What Rpp21 asks of a minibinder

The target is the archaeal protein Rpp21.

Target sequence: MPRQSPKTKDLARAIARKRVAGLISLSEKALRDGNQELSRRYAELASKIQSHYRIRPSLRYRVCKNCGSILVPGITSSTRLSSSRGYIVVKCMVCGTELHKVYKK

Starting binder: SDDDDDEEEIEILIEEARLLLETGSKEDIEDFLEFVKDFAKYNPNVASIAEELVKIAEKKLAK

The two are predicted to dock like this:
């Protein structure tokens, strides 16, 4: 099979961004409908696509790396400021894992 | 590493198809069908599996 050119890879990434956006939307909808299992399946697939095509931005703060849950503020995640340490804490409410986001200008 | 990328790409496409055909609305399946046809044009390594997925999706929509 012929190797894909750099322009072909850029087009694949553009398509992949649309696939990821759609799957994240479906994941959030499934969560709001009370179907956490389906929501996780959509989020996991979005993460696989994002990783495979190395598209940006990363899903680090959208999908829990530990348990695979979609991170929706006020439902499956909470956010607090740790001003003394200079970061924002994002907590996955499904598994309890915490992530730190450095907030520097 | 190209062989691993091709296998992963195929695996992802099959899983995406299974999930959308199983749980998606008619609109979701129609969007997937459009995507998979475009994807095959730019990714000849998946053309065979894409053709199969198109047949399955069209059958599902016809019902």
């Amino acid at each position: 099979m012929p190797r894909q050119s750099p322009k072909t890879k850029d087009l694949a990434r553009a398509i992949a961004r649309k696939r990821v956006a759609g799957l994240i939307s479906l994941s959030e909808k499934a969560l709001r409908d009370g179907n956490q299992e389906l929501s996780r399946r959509y989020a996991e697939l979005a993460s696989k696509i994002q990783s495979h095509y190395r598209i940006r931005p990363s899903l680090r703060y959208r999908v829990c790396k530990n348990c695979g849950s979609i991170l929706v503020p006020g439902i499956t995640s909470s956010t607090r400021l740790s001003s003394s340490r200079g970061y924002i804490v994002v907590k996955c409410m499904v598994c309890g894992t915490e992530l730190h986001k450095v907030y520097k200008k | 590493s190209d062989d691993d990328d091709d296998e992963e790409e195929i695996e992802i496409l099959i899983e995406e198809a299974r999930l959308l055909l199983e749980t998606g609305s008619k609109e979701d399946i129609e969007d997937f069908l459009e995507f998979v046809k475009d994807f095959a044009k730019y990714n000849p390594n998946v053309a065979s599996i894409a053709e199969e997925l198109v047949k399955i999706a069209e059958k599902k929509l016809a019902k």

Every structure and every effect on binding described here is a computer prediction, with nothing measured.

What happens if we make the mutation E16I in the binder's first helix? Predicted binding is far weaker than for the starting design, which remains our reference, the best design so far. The glutamate forms a salt bridge with target R19 and rests against target L45. Isoleucine could offer the hydrophobic contact but not the charge, which may be why the variant finds no reliable placement.

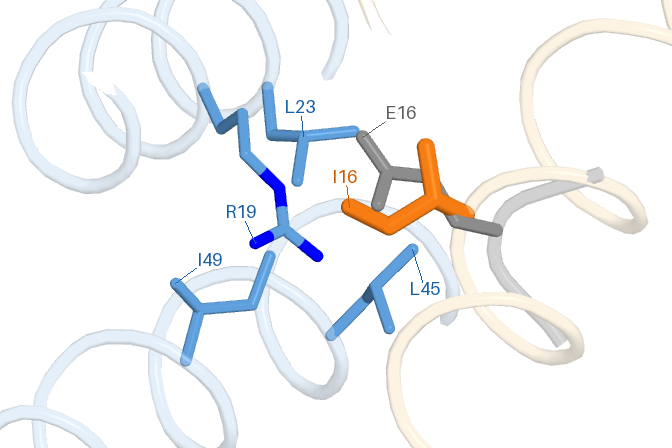
E16I overlaid on the earlier pose, with the old side chain in gray, the new one in orange, and target R19, L23, L45 and I49 in blue. Only one of the repeated predictions is pictured each time, with dashes for its possible hydrogen bonds; the discussion ignores those that don't recur across predictions.

How about T23I, at the end of the same helix? Predicted affinity falls sharply. The threonine touches target L38 and hydrogen-bonds to target Y42, whereas the variant cannot be docked convincingly. Perhaps this spot suits a polar side chain better than a purely hydrophobic one.

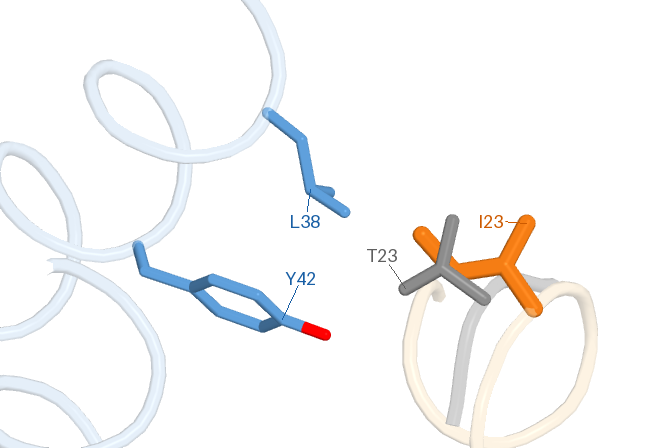
T23I overlaid on the earlier pose, near target L38 and Y42.

What does a large aromatic residue do, as in E16W? It makes predicted binding much weaker, and no dependable complex emerges. Tryptophan offers plenty of surface for target L45 but, like isoleucine, has no charge to pair with target R19.

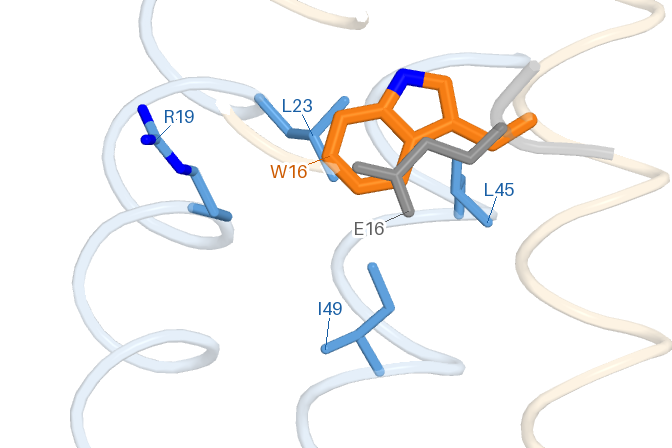
E16W beside target R19, L23, L45 and I49.

Suppose we combine I12H/T23V? Predicted affinity falls a long way, leaving the pose uncertain. Binder I12 nestles among target K48, I49 and H52, where histidine would be more polar and differently shaped. Valine resembles threonine but lacks the hydroxyl to bond with target Y42. Either change could be responsible.

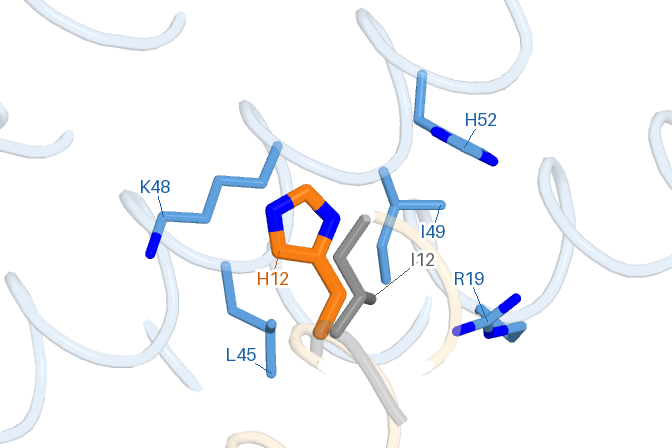
I12H overlaid on the earlier pose, near target K48, I49 and H52.

And if we reverse a charge with E15R? The variant's predicted binding is far weaker, with no settled pose. Binder E15 lies against target L45, on a helix that also carries R41 and K48, so an arginine plausibly meets repulsion.

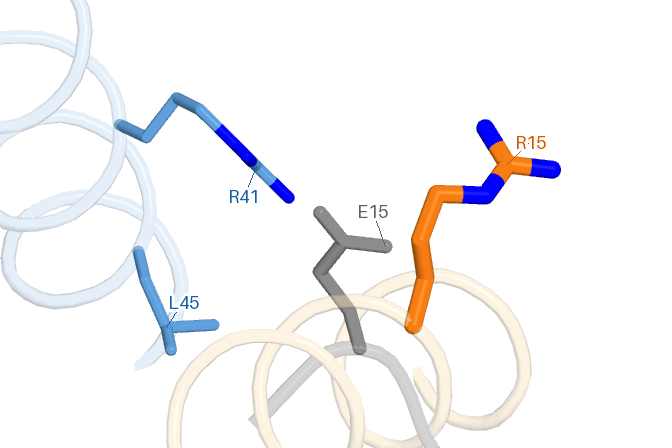
E15R overlaid on the earlier pose, near target R41 and L45.

What about L20M/G24N, in the first helix and the loop after it? Predicted affinity falls steeply, and the binder has no clear placement. Binder L20 only grazes target L26 and Y42, and binder G24 only grazes that same tyrosine, so the contacts explain little. Glycine may give the loop a shape it needs, but we cannot separate the two mutations.

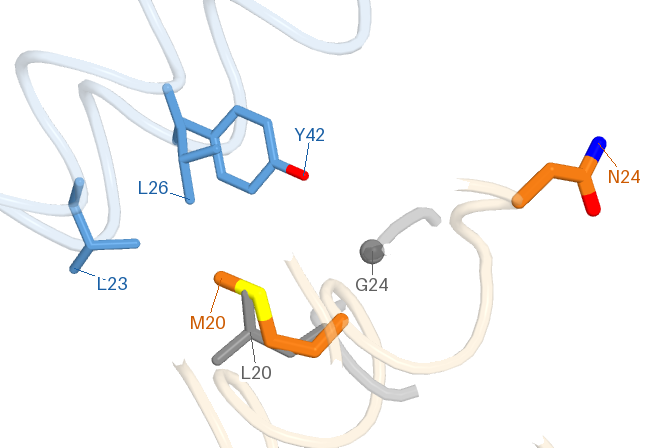
L20M/G24N with target L23, L26 and Y42.

Can we change both helices at once, with E16M/F35R? Predicted binding comes out much weaker, without a trustworthy pose. Methionine gives up the salt bridge to target R19. Binder F35 lies against target I15 and R19, so arginine there would trade aromatic packing for a positive charge beside another. Both changes look costly.

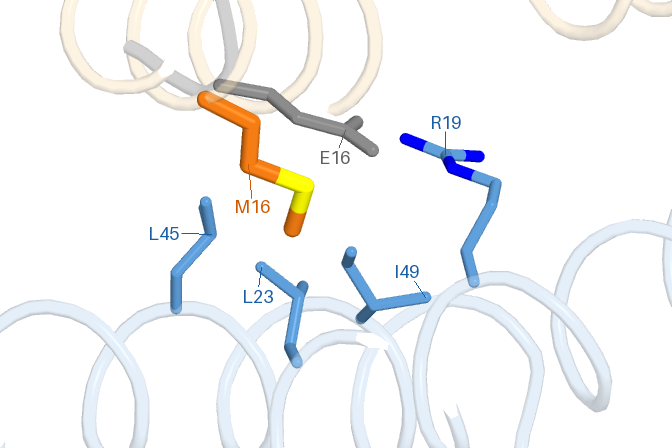
E16M overlaid on the earlier pose, near target R19, L23, L45 and I49.

What do you expect from F39M, in the second helix? Predicted affinity rises greatly, and this variant becomes the reference. The phenylalanine hardly reaches target R19 and Y53, while methionine settles against target A12, I15, A16 and Y53. Its flexible chain probably fits this hydrophobic patch where a rigid ring cannot. The first helix adjusts too: binder L19 gains packing with target L38 and binder L20 with target Y42, while binder E9 takes over from E8 and I12 in packing against target H52.

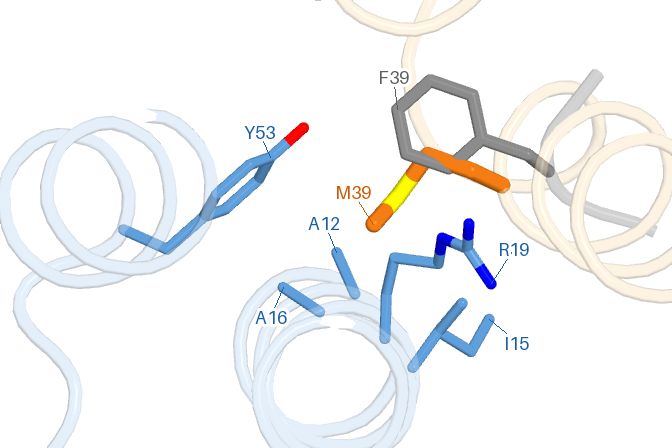
F39M among target A12, I15, A16, R19 and Y53.

How does E15R fare on this new background? Again predicted binding is far weaker, and the pose is unresolved. In the reference, binder E15 touches target L45 and forms a salt bridge with target K48, despite lying near target E44. Arginine might pair with that glutamate, but the attraction to the lysine seems to matter more.

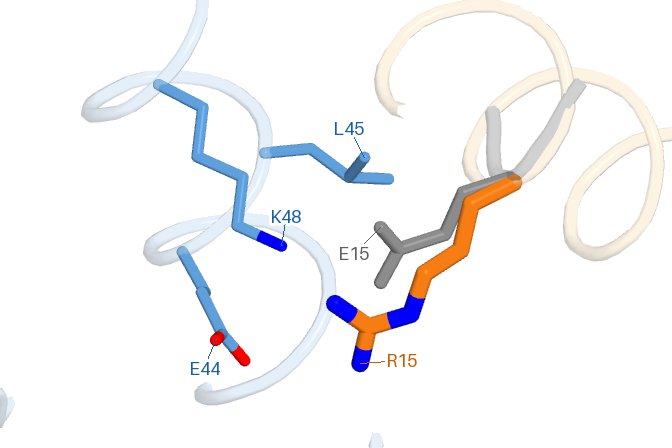
E15R overlaid on the earlier pose, near target E44, L45 and K48.

Now consider D5R, near the binder's N-terminus: which way does it go? Predicted binding is stronger, so we carry it forward. The aspartate only brushes target H52, and the arginine sits near target R54, a like charge that cannot explain the gain. Binder E8 and I12 do recover their packing against target H52, so the benefit may be indirect.

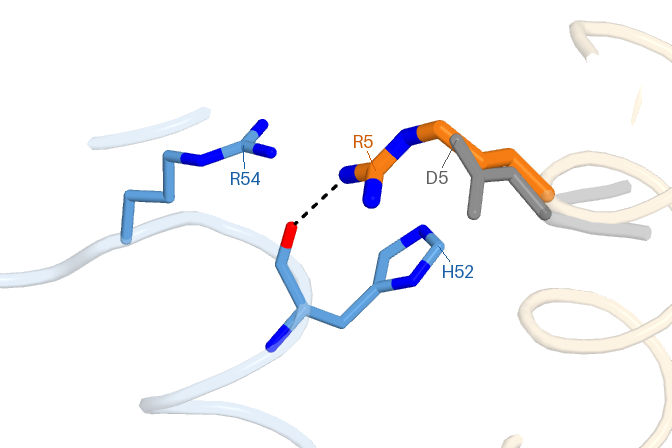
D5R with target H52 and R54.

What if we try something small and polar, E16S? Predicted affinity falls markedly. Serine scarcely reaches target R19 or L45, giving up both the salt bridge and the packing. Binder E9 also loses its packing with target H52, and binder N43 its hydrogen bond to target Y53. Polarity alone apparently cannot replace glutamate's reach and charge.

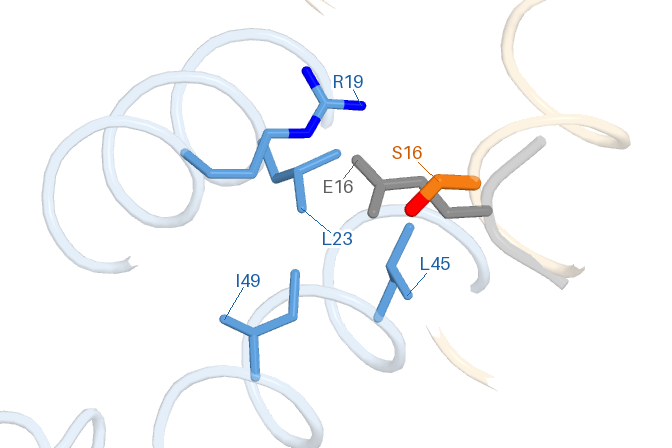
E16S beside target R19, L23, L45 and I49.

How do two amides do, in L20Q/F32N? They leave predicted binding much weaker, with no credible pose. Binder L20 rests on target Y42, and binder F32 on target R19. Losing the aromatic ring could unsettle the arginine's surroundings or the binder's own fold, though this variant does not isolate either mutation.

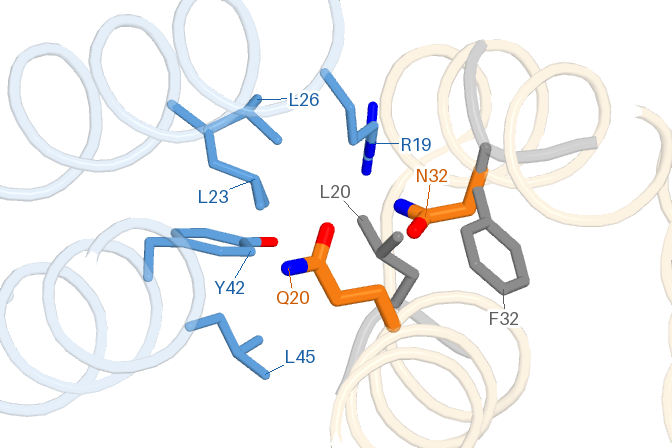
L20Q/F32N overlaid on the earlier pose, near target R19, L23, L26, Y42 and L45.

What follows from E16L/E22Q? There is a large fall in predicted affinity, and the docking becomes unreliable. Two salt bridges are removed together, binder E16 with target R19 and binder E22 with target R41.

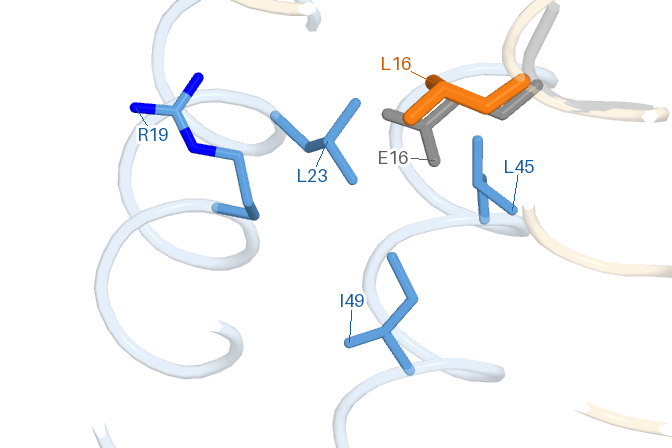
E16L beside target R19, L23, L45 and I49.

So what does E22Q do alone? Predicted binding is essentially unchanged, and the reference stays. Glutamine keeps only a faint contact with target R41, so that salt bridge appears dispensable. This points to E16L as the main trouble in the pair, and shows that salt bridges need not be equal in value.

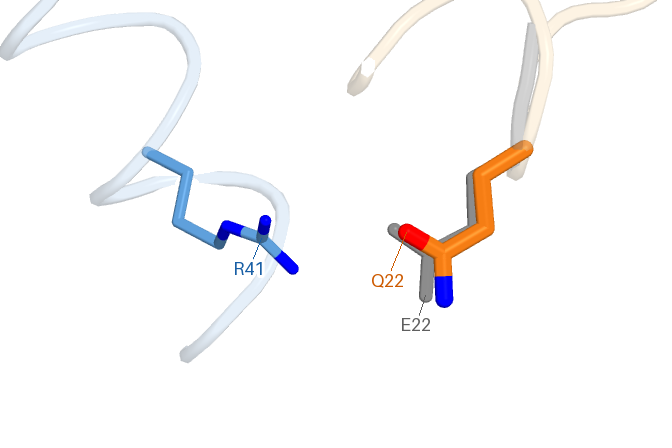
E22Q next to target R41.

Where does E9A/L20Q take us? Predicted affinity rises, giving us a new reference. Alanine still lies against target H52, though it loses the glutamate's hydrogen bond to target Y53. Glutamine trades leucine's packing on target Y42 for light touches on target R19, L23, L26 and Y42. Elsewhere, binder E16 gains target L23 and binder Y42 gains target A12, while binder T23 loses its packing with target L38. The helices may seat better, but neither mutation can claim the credit alone. Since L20Q is tolerated here, F32N becomes the likelier culprit in the earlier pair.

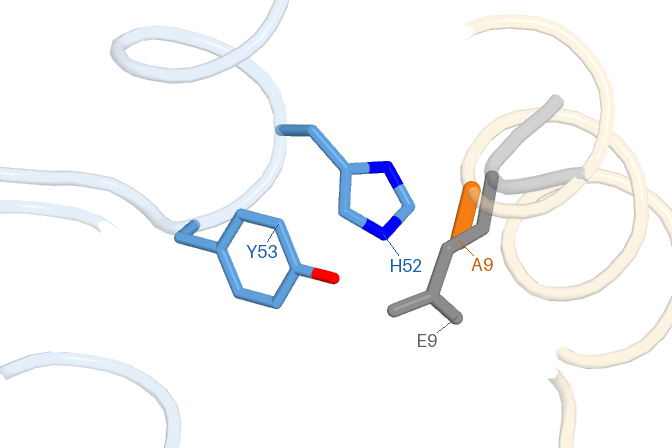
E9A with target H52 and Y53.

What about a polar ring, with T23H? Predicted affinity holds about level, so the mutation is not kept. By now the threonine only skims target L38 and Y42. Histidine packs against that leucine, but the added contact brings no evident benefit.

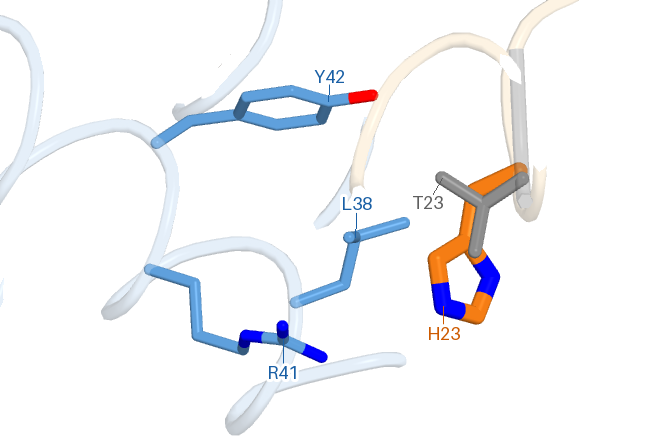
T23H near target L38, R41 and Y42.

Suppose we remove two acidic residues with E8R/E22A? Predicted binding stays about the same, as does our reference. Arginine keeps the packing against target H52, although it loses the hydrogen bond and approaches the like charge of target K48. Alanine gives up an already marginal contact with target R41. Both positions seem tolerant, unless their effects cancel.

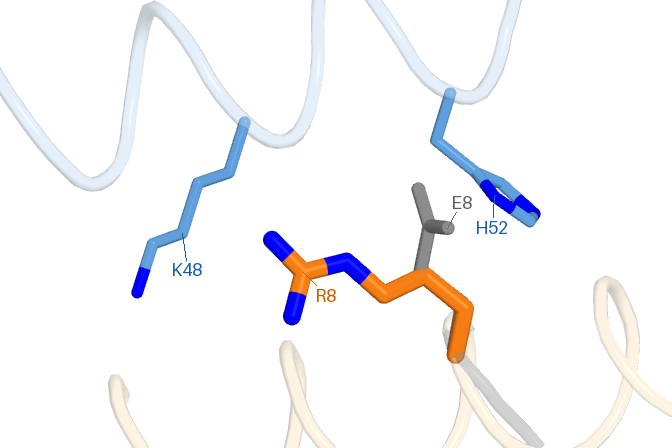
E8R with target K48 and H52.

What happens when we shrink the binder's tyrosine, with Y42V? Predicted affinity hardly moves, and we keep the tyrosine. Valine still covers target L11, A12 and I15, losing only T8. Binder N43 loses its hydrogen bond to target Y53, while binder R5 gains a backbone hydrogen bond with target H52 and binder T23 regains target L38. A smaller hydrophobic side chain seems sufficient here.

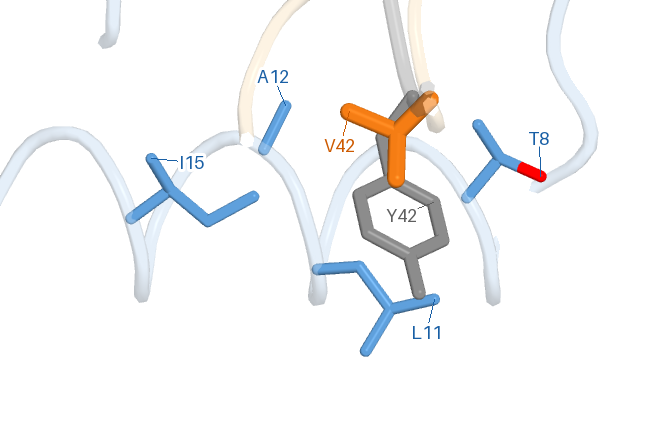
Y42V against target T8, L11, A12 and I15.

And the combination D2L/Y42V? Predicted binding is weaker, so the reference stands. The binder adopts a different pose, in which its V42 leaves the patch around target L11 for target R41, Y42 and L45, making a backbone hydrogen bond with that arginine. Since Y42V alone is neutral, D2L is implicated, by itself or in combination. Neither residue at binder position 2 touches the target steadily, so the contacts do not tell us why.

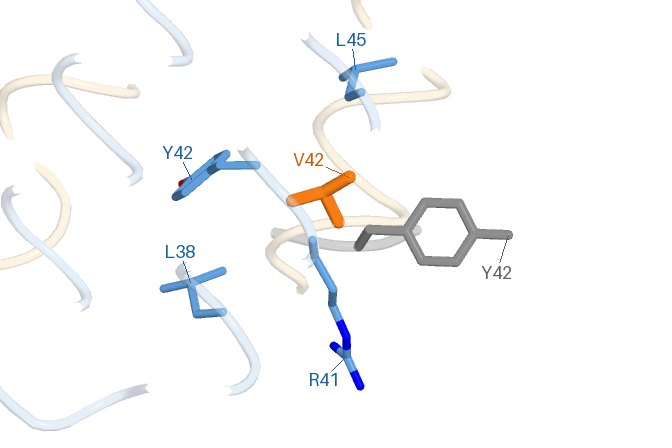
Y42V with target L38, R41, Y42 and L45, the old binder overlaid on the new pose.

The best design overall is therefore D5R/E9A/L20Q/F39M, with a confidently modelled interface and far stronger predicted binding than the starting design.

Final binder: SDDDRDEEAIEILIEEARLQLETGSKEDIEDFLEFVKDMAKYNPNVASIAEELVKIAEKKLAK

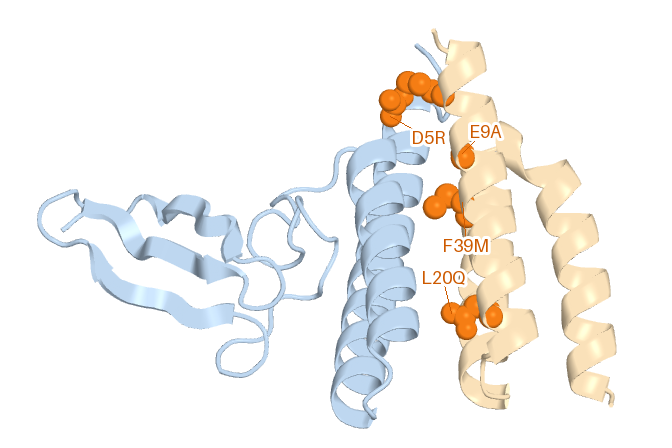
The whole final complex, with the target in pale blue, the binder in pale orange and the side chains that differ from the start as orange spheres.

What, then, does Rpp21 want from a binder? The predictions favor hydrophobic packing along two helices, supported by particular acidic residues. On the binder's second helix, they favor flexible methionine at 39 for target A12, I15, A16 and Y53, and tyrosine or valine at 42 for target L11, A12 and I15. Binder F32 and F35 near target R19, and binder I12 against target K48, I49 and H52, look worth keeping, although each was changed only in a pair. Binder L19, never varied, covers target L38, R41 and Y42.

On the first helix, the predictions favor glutamate at 16 for target R19 and at 15 for target K48, along with arginine at 5 and the pairing of alanine at 9 with glutamine at 20. Binder positions 8 and 22 appear forgiving, and 23 accepts polar threonine or histidine. The changes to avoid are an uncharged residue at binder position 16, arginine at 15, isoleucine at 23 and a return to phenylalanine at 39.